Mutating a minibinder against a Streptomyces Crp/Fnr family regulator

The target is a Crp/Fnr family transcriptional regulator from Streptomyces.

Target sequence: MTTSAFAELQSDGIHRPFRPREQMLRQGDDGTHVLLLTSGVARVVLGRADGTELWLAHRGPGSLLGEMAVVHGALRNAHVFAVGPCTTVLVRSDTFLRRIERRELACALYRHTLARQHEQDIAHSEQWSLPVKTRLARFLLRFVDFSTPCGQITGWTQEELARAIGASHIAVKSALKTWKASGTVEVGRRVISVNDLRALRILAGEPIT

Starting binder sequence: MITPSMSREEQIKGFREFAEKKVPADYRDYLLSELDNYSKTDFGFRMVSELFYLYMKEYGGKEYQ

Modelled complex:
């Protein structure tokens, strides 16, 4: 369905292959084109000011890449890399914008954009409008295993948590130390137990219920 | 067949077998290194699983569909 929704773009662009690990789109570049991924897998990566990287997503065939910079008239907000060999159709931004004015393609782009809304929220958290504690709390809530009485998140080092939320290791360590002292969490070997889920939800910015 | 209900160890074994059987030799070792390097954490395993499910959709045939 998604491939057929964007099929018109294939006739409007040129074949552009990418080698394994090749950079397909660079964060900070102008939105001069989009890529329709026709084979292979791409990885979306957010580079941080402190030099760390956050893997946002993988994209398979039928995915439209780089459309947000073109639609918003803004800079690329993430890197995109070929994982293995990829083939794409490259469509220039003016051609793409002309095509999205057609009702069918505009509707497909709207549905596509809604599906990516969560990823845009993650990308924007790097503007430091959200405190590290808020970002960490939101991340932990996504992975809590509610099948246990207090909920657990397993298999994470503090360095990996920091990478996942775009924070320093020191900031994550400090936040967890504070929450351990308040009884909100317990921190063990590769496990975080949530002892006070209501407190964690408040830290994440959720309404009090 | 590989399912989310399997243990992580079982899923990793299945992903390795898929890569060895179905992924072109040109980048098979790269995918196996991603599996080895990033399957030690829940986040890493989720991301690597997503990567492998996409490759299985593309290269896997009926056996992995």
């Amino acid at each position: 369905m998604t491939t057929s929704a964007f099929a018109e773009l294939q006739s409007d662009g040129i074949h552009r292959p990418f080698r394994p690990r090749e950079q397909m789109l660079r964060q900070g570049d102008d939105g001069t084109h989009v890529l329709l991924l026709t084979s292979g897998v791409a990885r979306v990566v957010l580079g941080r000011a402190d030099g760390t990287e956050l893997w946002l997503a993988h994209r398979g065939p039928g995915s439209l890449l780089g459309e947000m910079a073109v639609v918003h008239g803004a800079l690329r907000n993430a890197h995109v890399f070929a994982v293995g060999p990829c083939t794409t159709v490259l469509v220039r931004s003016d051609t793409f914008l002309r095509r999205i004015e057609r009702r069918e393609l505009a509707c497909a782009l709207y549905r596509h954009t809604l599906a990516r809304q969560h990823e845009q929220d993650i990308a924007h958290s790097e503007q430091w409008s959200l405190p590290v504690k808020t970002r960490l709390a939101r991340f932990l809530l996504r992975f809590v295993d509610f099948s246990t009485p207090c909920g657990q998140i397993t298999g994470w080092t503090q360095e990996e948590l920091a990478r996942a939320i775009g924070a320093s290791h020191i900031a994550v360590k400090s936040a967890l130390k504070t929450w351990k002292a308040s009884g909100t969490v317990e921190v063990g070997r590769r496990v975080i137990s949530v002892n006070d889920l209501r407190a964690l939800r408040i830290l994440a910015g959720e309404p009090i219920t | 067949m590989i399912t989310p209900s399997m243990s992580r160890e079982e899923q990793i074994k299945g992903f390795r077998e898929f890569a060895e059987k179905k992924v072109p030799a040109d980048y098979r070792d790269y995918l196996l290194s991603e599996l080895d390097n990033y399957s030690k954490t829940d986040f890493g395993f989720r991301m690597v699983s997503e990567l492998f499910y996409l490759y299985m959709k593309e290269y896997g045939g009926k056996e992995y569909q």

All structures and binding effects described here are computed predictions, not measurements.

The first mutant changes the starting binder by Y38->Q, and predicted binding is reduced. Y38, in the binder's second helix, rests against target W55, whereas the mutant cannot be placed reliably on the target. In this sequence, the contact between aromatic rings may help to settle the binder. The starting design remains the current lead.

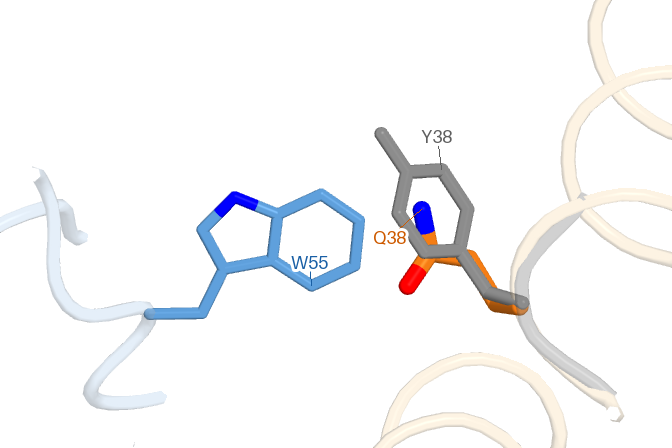
Y38->Q overlaid on the earlier pose, with the old side chain in gray, the new one in orange and target W55 in blue. Only one of the repeated predictions is pictured each time, with dashes for its possible hydrogen bonds; the discussion ignores those that don't recur across predictions.

Y38->Q + E50->Q is predicted to be harmful. E50, in the binder's third helix, lies against target H58 and hydrogen-bonds to its side chain and backbone. The mutant's position is again uncertain, and since Y38->Q alone has a similar effect, little can be concluded about E50->Q.

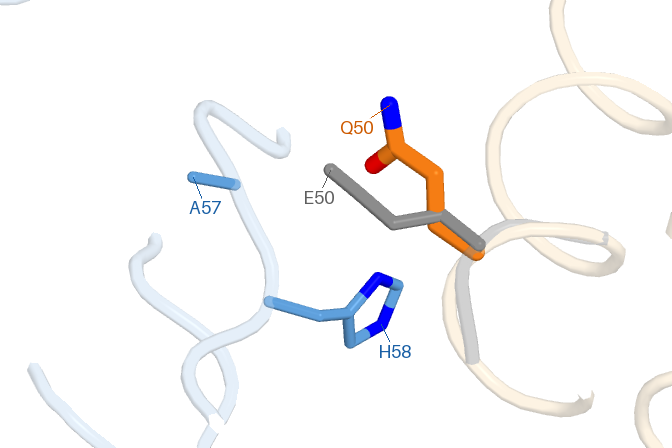
E50->Q overlaid on the earlier pose, beside target A57 and H58.

With Y27->F + E34->A, the modelled interaction gets weaker. Binder loop residue Y27 contacts target G84 and P85, and binder E34 forms a salt bridge with target R43. The mutations remove a hydroxyl and a negative charge, and no dependable complex emerges. Either loss could be responsible.

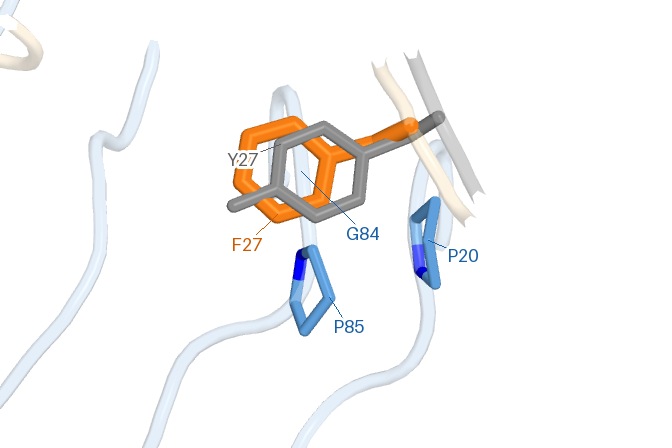
Y27->F overlaid on the earlier pose, near target P20, G84 and P85.

E50->Q + Y53->R improves predicted binding. Glutamine, a neutral counterpart of glutamate, keeps the packing and hydrogen bonds with target H58, while binder position 53 has no consistent target contact before or after. The binder shifts, losing the contact of Y27 with target G84 and the hydrogen bond from E58 to the backbone of target G40. These contacts do not explain the gain, and neither mutation can be credited alone. This mutant becomes the current lead.

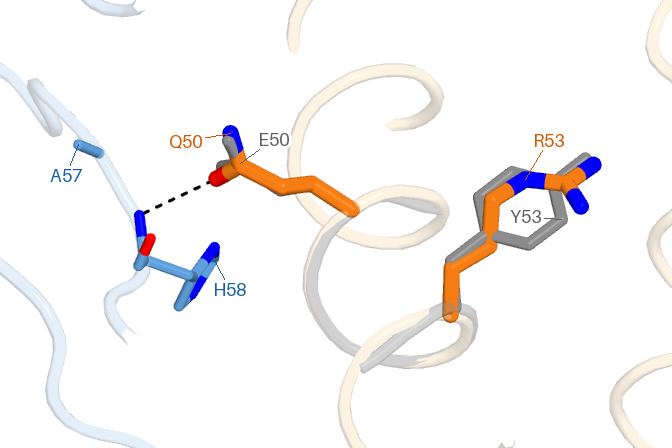
E50->Q + Y53->R with target A57 and H58, the old binder overlaid on the new pose.

Y55->L is predicted to be helpful. The tyrosine lies against target V41 and hydrogen-bonds to the backbone of target G84; leucine keeps only the V41 contact. The binder moves again, so that its Y27 gains contact with target P20, V83 and G84 as its Y30 leaves P20. The smaller side chain may let the binder's loop sit closer. L55 is carried forward.

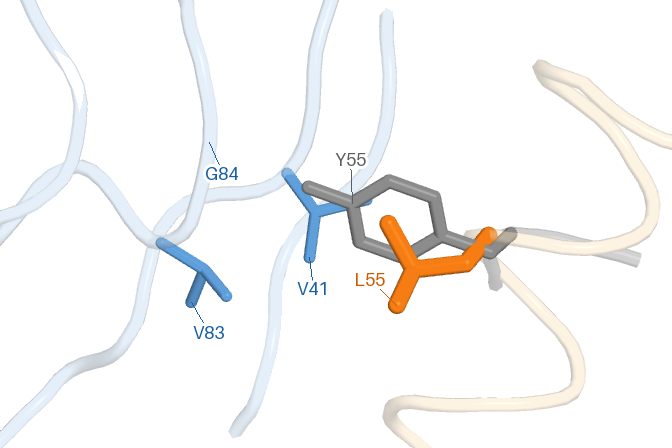
Y55->L beside target V41, V83 and G84.

Y38->Q, now made in the current lead, leaves predicted binding about unchanged. Glutamine rests on target W55 as tyrosine does, and target R43 trades its salt bridge with binder E34 for a hydrogen bond with binder Y30. The same mutation is harmful in the starting design, so its effect appears to depend on the surrounding sequence. The current lead keeps Y38.

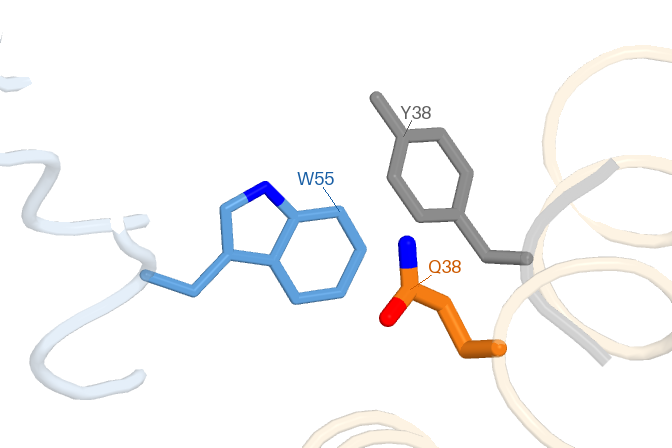
Y38->Q against target W55.

Q50->I + E58->F makes the modelled interaction much weaker. In the current lead, Q50 hydrogen-bonds to target H58, and E58 once again bonds to the backbone of target G40. Neither hydrophobic side chain can make such bonds, which may be why the mutant finds no well-defined position.

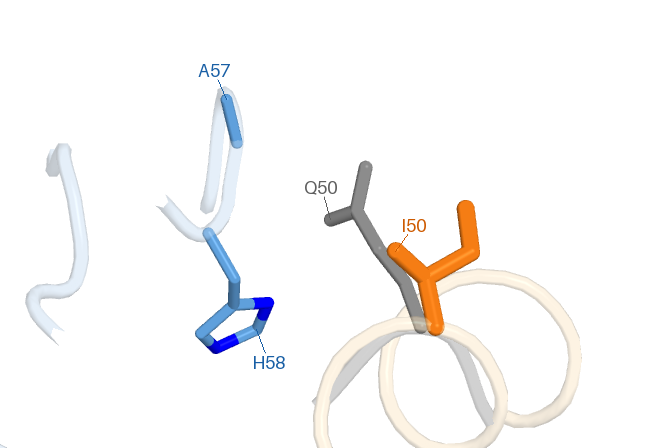
Q50->I overlaid on the earlier pose, beside target A57 and H58.

After E34->I, predicted binding is sharply reduced. The glutamate pairs with target R43 and touches target W55, but with isoleucine the arrangement of the complex is uncertain. Isoleucine cannot pair with arginine, and its beta-branched side chain is less suited to a helix, so both charge and shape may contribute.

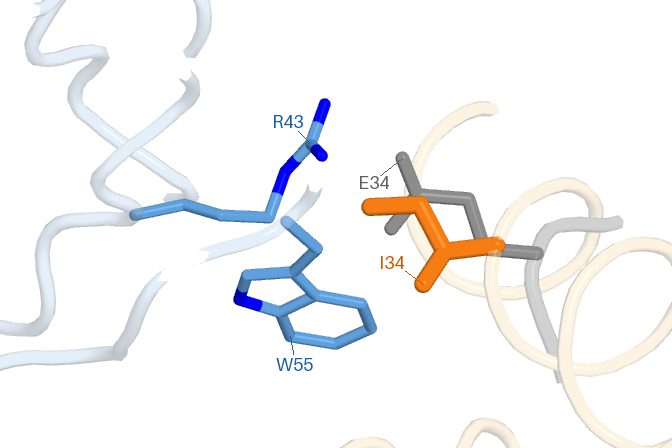
E34->I near target R43 and W55.

With F43->Y, the modelled interaction gets stronger. This residue in the binder's third helix keeps its contact with target L54, adds one with target A123 and forms a hydrogen bond to the backbone of target W55. Binder L51 loses touch with target V41. The only added group is a hydroxyl, so its bond to the target strand is a likely source of the gain. Y43 joins the current lead.

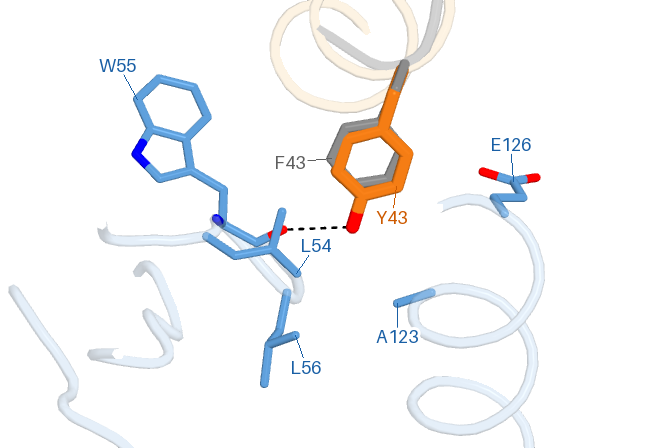
F43->Y among target L54, W55, L56, A123 and E126.

L51->S is predicted to be harmless, with no clear gain. The leucine contacts target H58 and V83, while the shorter serine reaches only H58. A new hydrogen bond from binder Y59 to the backbone of target P85 may offset the lost hydrophobic contact. The mutation is not kept.

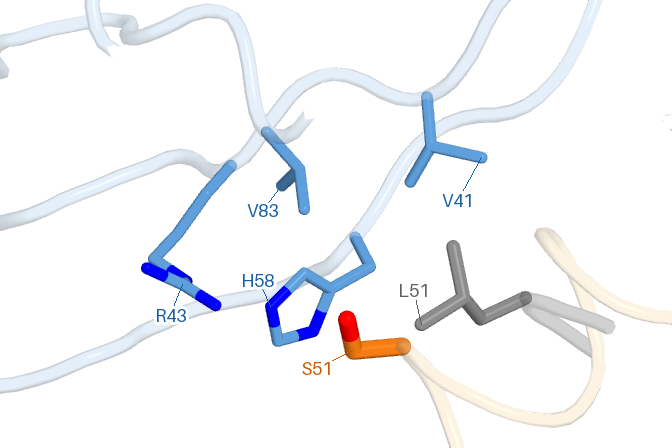
L51->S with target V41, R43, H58 and V83.

Y27->V + E34->L greatly reduces predicted binding. Binder Y27 spreads across target P20, V83, G84 and P85, a surface that valine is probably too small to cover, and leucine cannot replace the salt bridge to target R43. No reliable structure is available to show which matters more, although the result agrees with the earlier replacements of E34.

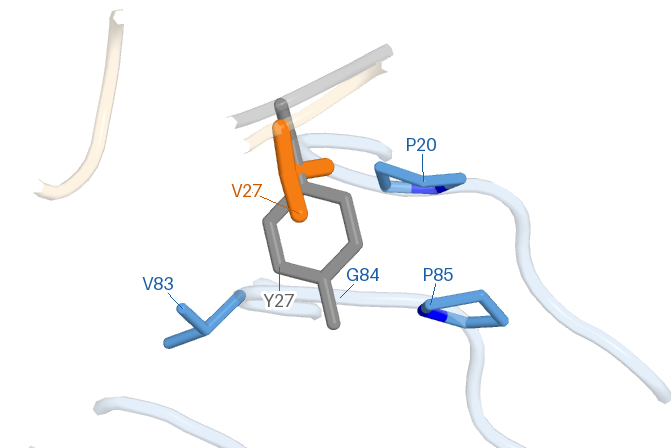
Y27->V overlaid on the earlier pose, with target P20, V83, G84 and P85.

L31->F is predicted to be very harmful. L31, in the binder's second helix, only grazes target V83, and phenylalanine makes fuller contact. However, binder Y27 comes away from target V83 and G84, and binder L55 from target V41. The larger ring seems to gain its own contact by displacing its neighbours.

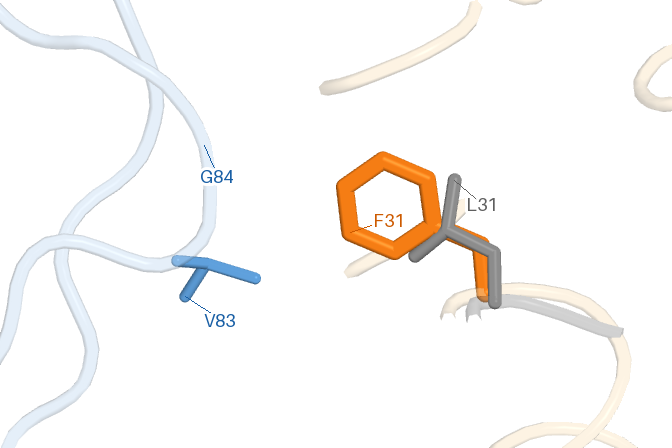
L31->F near target V83 and G84, the old binder overlaid on the new pose.

With L51->F + L55->I, the modelled interaction gets far weaker. In the current lead, L51 lies against target H58 and V83, and L55 against target V41. Both replacements are hydrophobic, yet the mutant cannot be positioned with confidence. This suggests a problem of shape, from the bulk at 51, the altered branching at 55, or both.

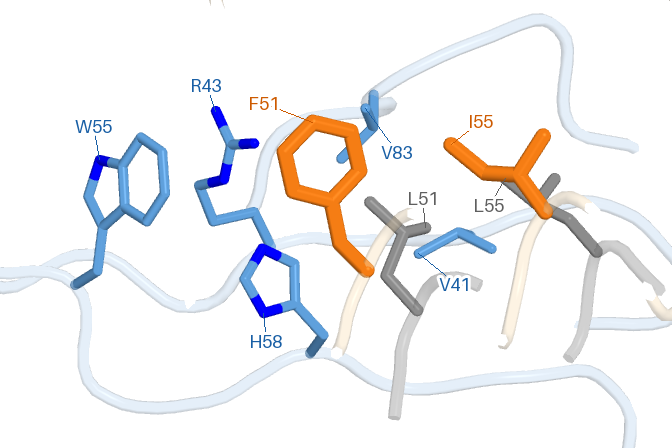
L51->F + L55->I with target V41, R43, W55, H58 and V83.

Y43->M + L55->V leaves predicted binding essentially unchanged. Methionine gives up the tyrosine's contacts, including its hydrogen bond, and leans on target W128, while valine scarcely reaches target V41. Binder Y27 also loses target P20. In possible compensation, binder Y30 meets target V83, and binder M47 meets target A57 and H58. Neither mutation is retained.

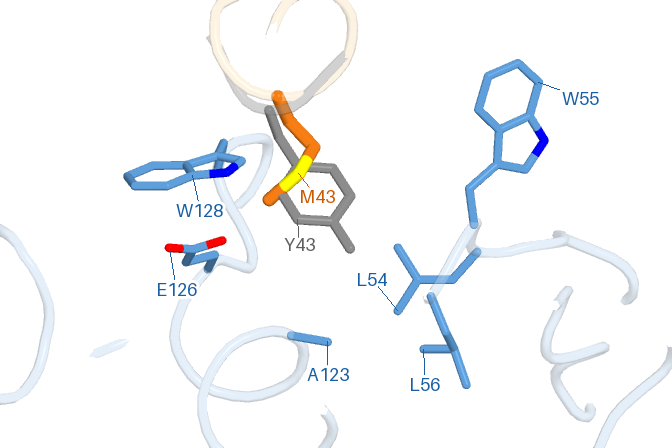
Y43->M among target L54, W55, L56, A123, E126 and W128.

For L51->T + L54->Q, predicted binding is reduced. Threonine hydrogen-bonds to target R43 and H58 but leaves target V83, which binder L55 picks up. Glutamine keeps target V41, H58 and R59 but loses G60. Meanwhile, binder Q50 and the backbone of binder M47 lose their hydrogen bonds with target H58. The new polar contacts may therefore come at the expense of a more favorable network.

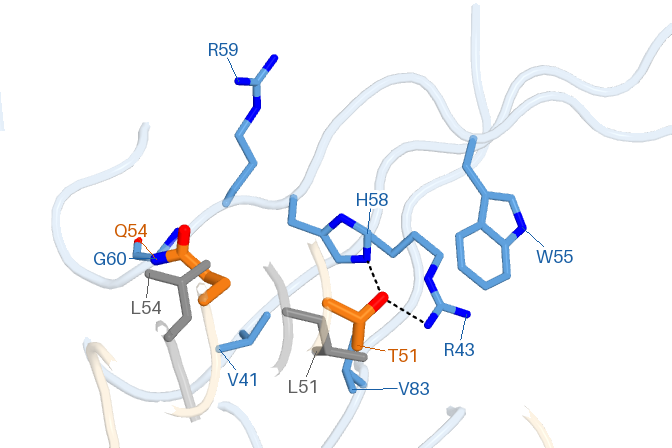
L51->T + L54->Q with target V41, R43, W55, H58, R59, G60 and V83.

Y38->Q + M56->I strengthens the modelled interaction. Glutamine maintains the contact with target W55, binder position 56 makes no lasting target contact in either form, and binder L51 regains target V41. Y38->Q alone brings no gain in earlier leads, which hints at an indirect effect of I56, but M56->I is not tested separately. Both mutations enter the current lead.

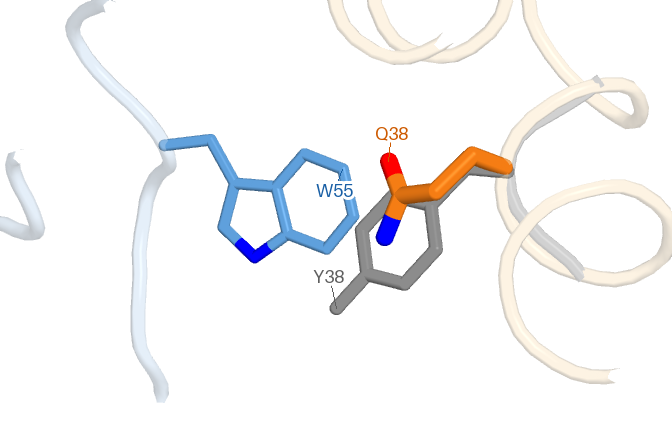
Y38->Q against target W55, the old binder overlaid on the new pose.

Y43->I + M47->Q is predicted to be strongly harmful. In the current lead, Y43 contacts target L54, R142 and F143, bonds to the backbone of target W55, and shares a main-chain hydrogen bond with R142. Isoleucine merely brushes target W128. Binder Q47 stays against target W55 and bonds to its backbone, but loses the main-chain bond from M47 to target H58. The binder shifts and its Q50 leaves H58 altogether. New contacts from binder E58 and Y59 to target G40 and P85 apparently cannot make up for these losses.

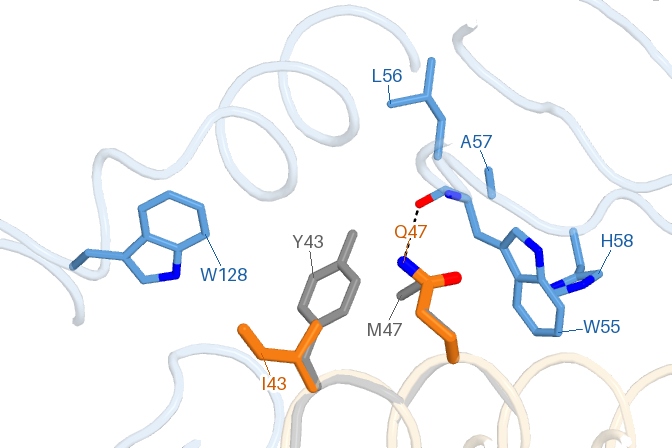
Y43->I + M47->Q with target W55, L56, A57, H58 and W128, the old binder overlaid on the new pose.

With E34->Y + Y43->W, predicted binding is greatly reduced. Tyrosine at 34 lacks the charge that pairs with target R43, and tryptophan at 43 is larger and lacks the hydroxyl that reaches the backbone of target W55. The mutant has no trustworthy placement. Because every other mutant lacking E34 also fares worse, the tryptophan cannot be judged by itself.

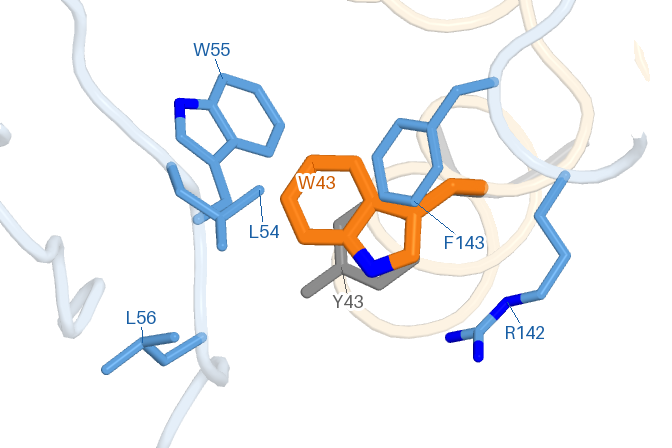
Y43->W overlaid on the earlier pose, with target L54, W55, L56, R142 and F143.

The best design overall carries Y38->Q + F43->Y + E50->Q + Y53->R + Y55->L + M56->I. Its predicted binding is greatly improved over the start, and its interface is modelled with confidence.

Final binder sequence: MITPSMSREEQIKGFREFAEKKVPADYRDYLLSELDNQSKTDYGFRMVSQLFRLLIKEYGGKEYQ

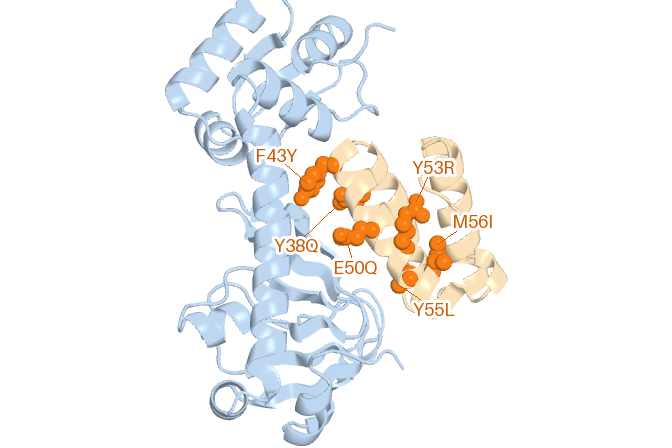
The final complex, with the target in pale blue, the binder in pale orange and the side chains that differ from the start as orange spheres.

The predictions favor a binder that covers the target strands bearing R43, W55 and H58, along with the loops bearing V41 and V83. On the polar side, they favor glutamate at binder position 34, facing target R43; glutamine at 50, bonded to target H58; and glutamate at 58, reaching the backbone of target G40. At binder position 43, tyrosine is preferred to phenylalanine, probably because it bonds to the backbone of target W55, although methionine is tolerated alongside L55->V.

For packing, the favored binder has tyrosine at 27 over target P20 and V83 to P85, and leucines at 31, 51, 54 and 55 around target V41, H58 and V83. Binder position 51 also accepts serine. Binder M47 lies against target W55, as does position 38, where glutamine serves in the later leads.

The predictions argue against replacing binder E34 or crowding position 31 with an aromatic ring. On the less direct evidence of paired mutations, they also disfavor bulk at 51, hydrophobic residues at 50 and 58, and new polar contacts that cost the existing hydrogen bonds to target H58.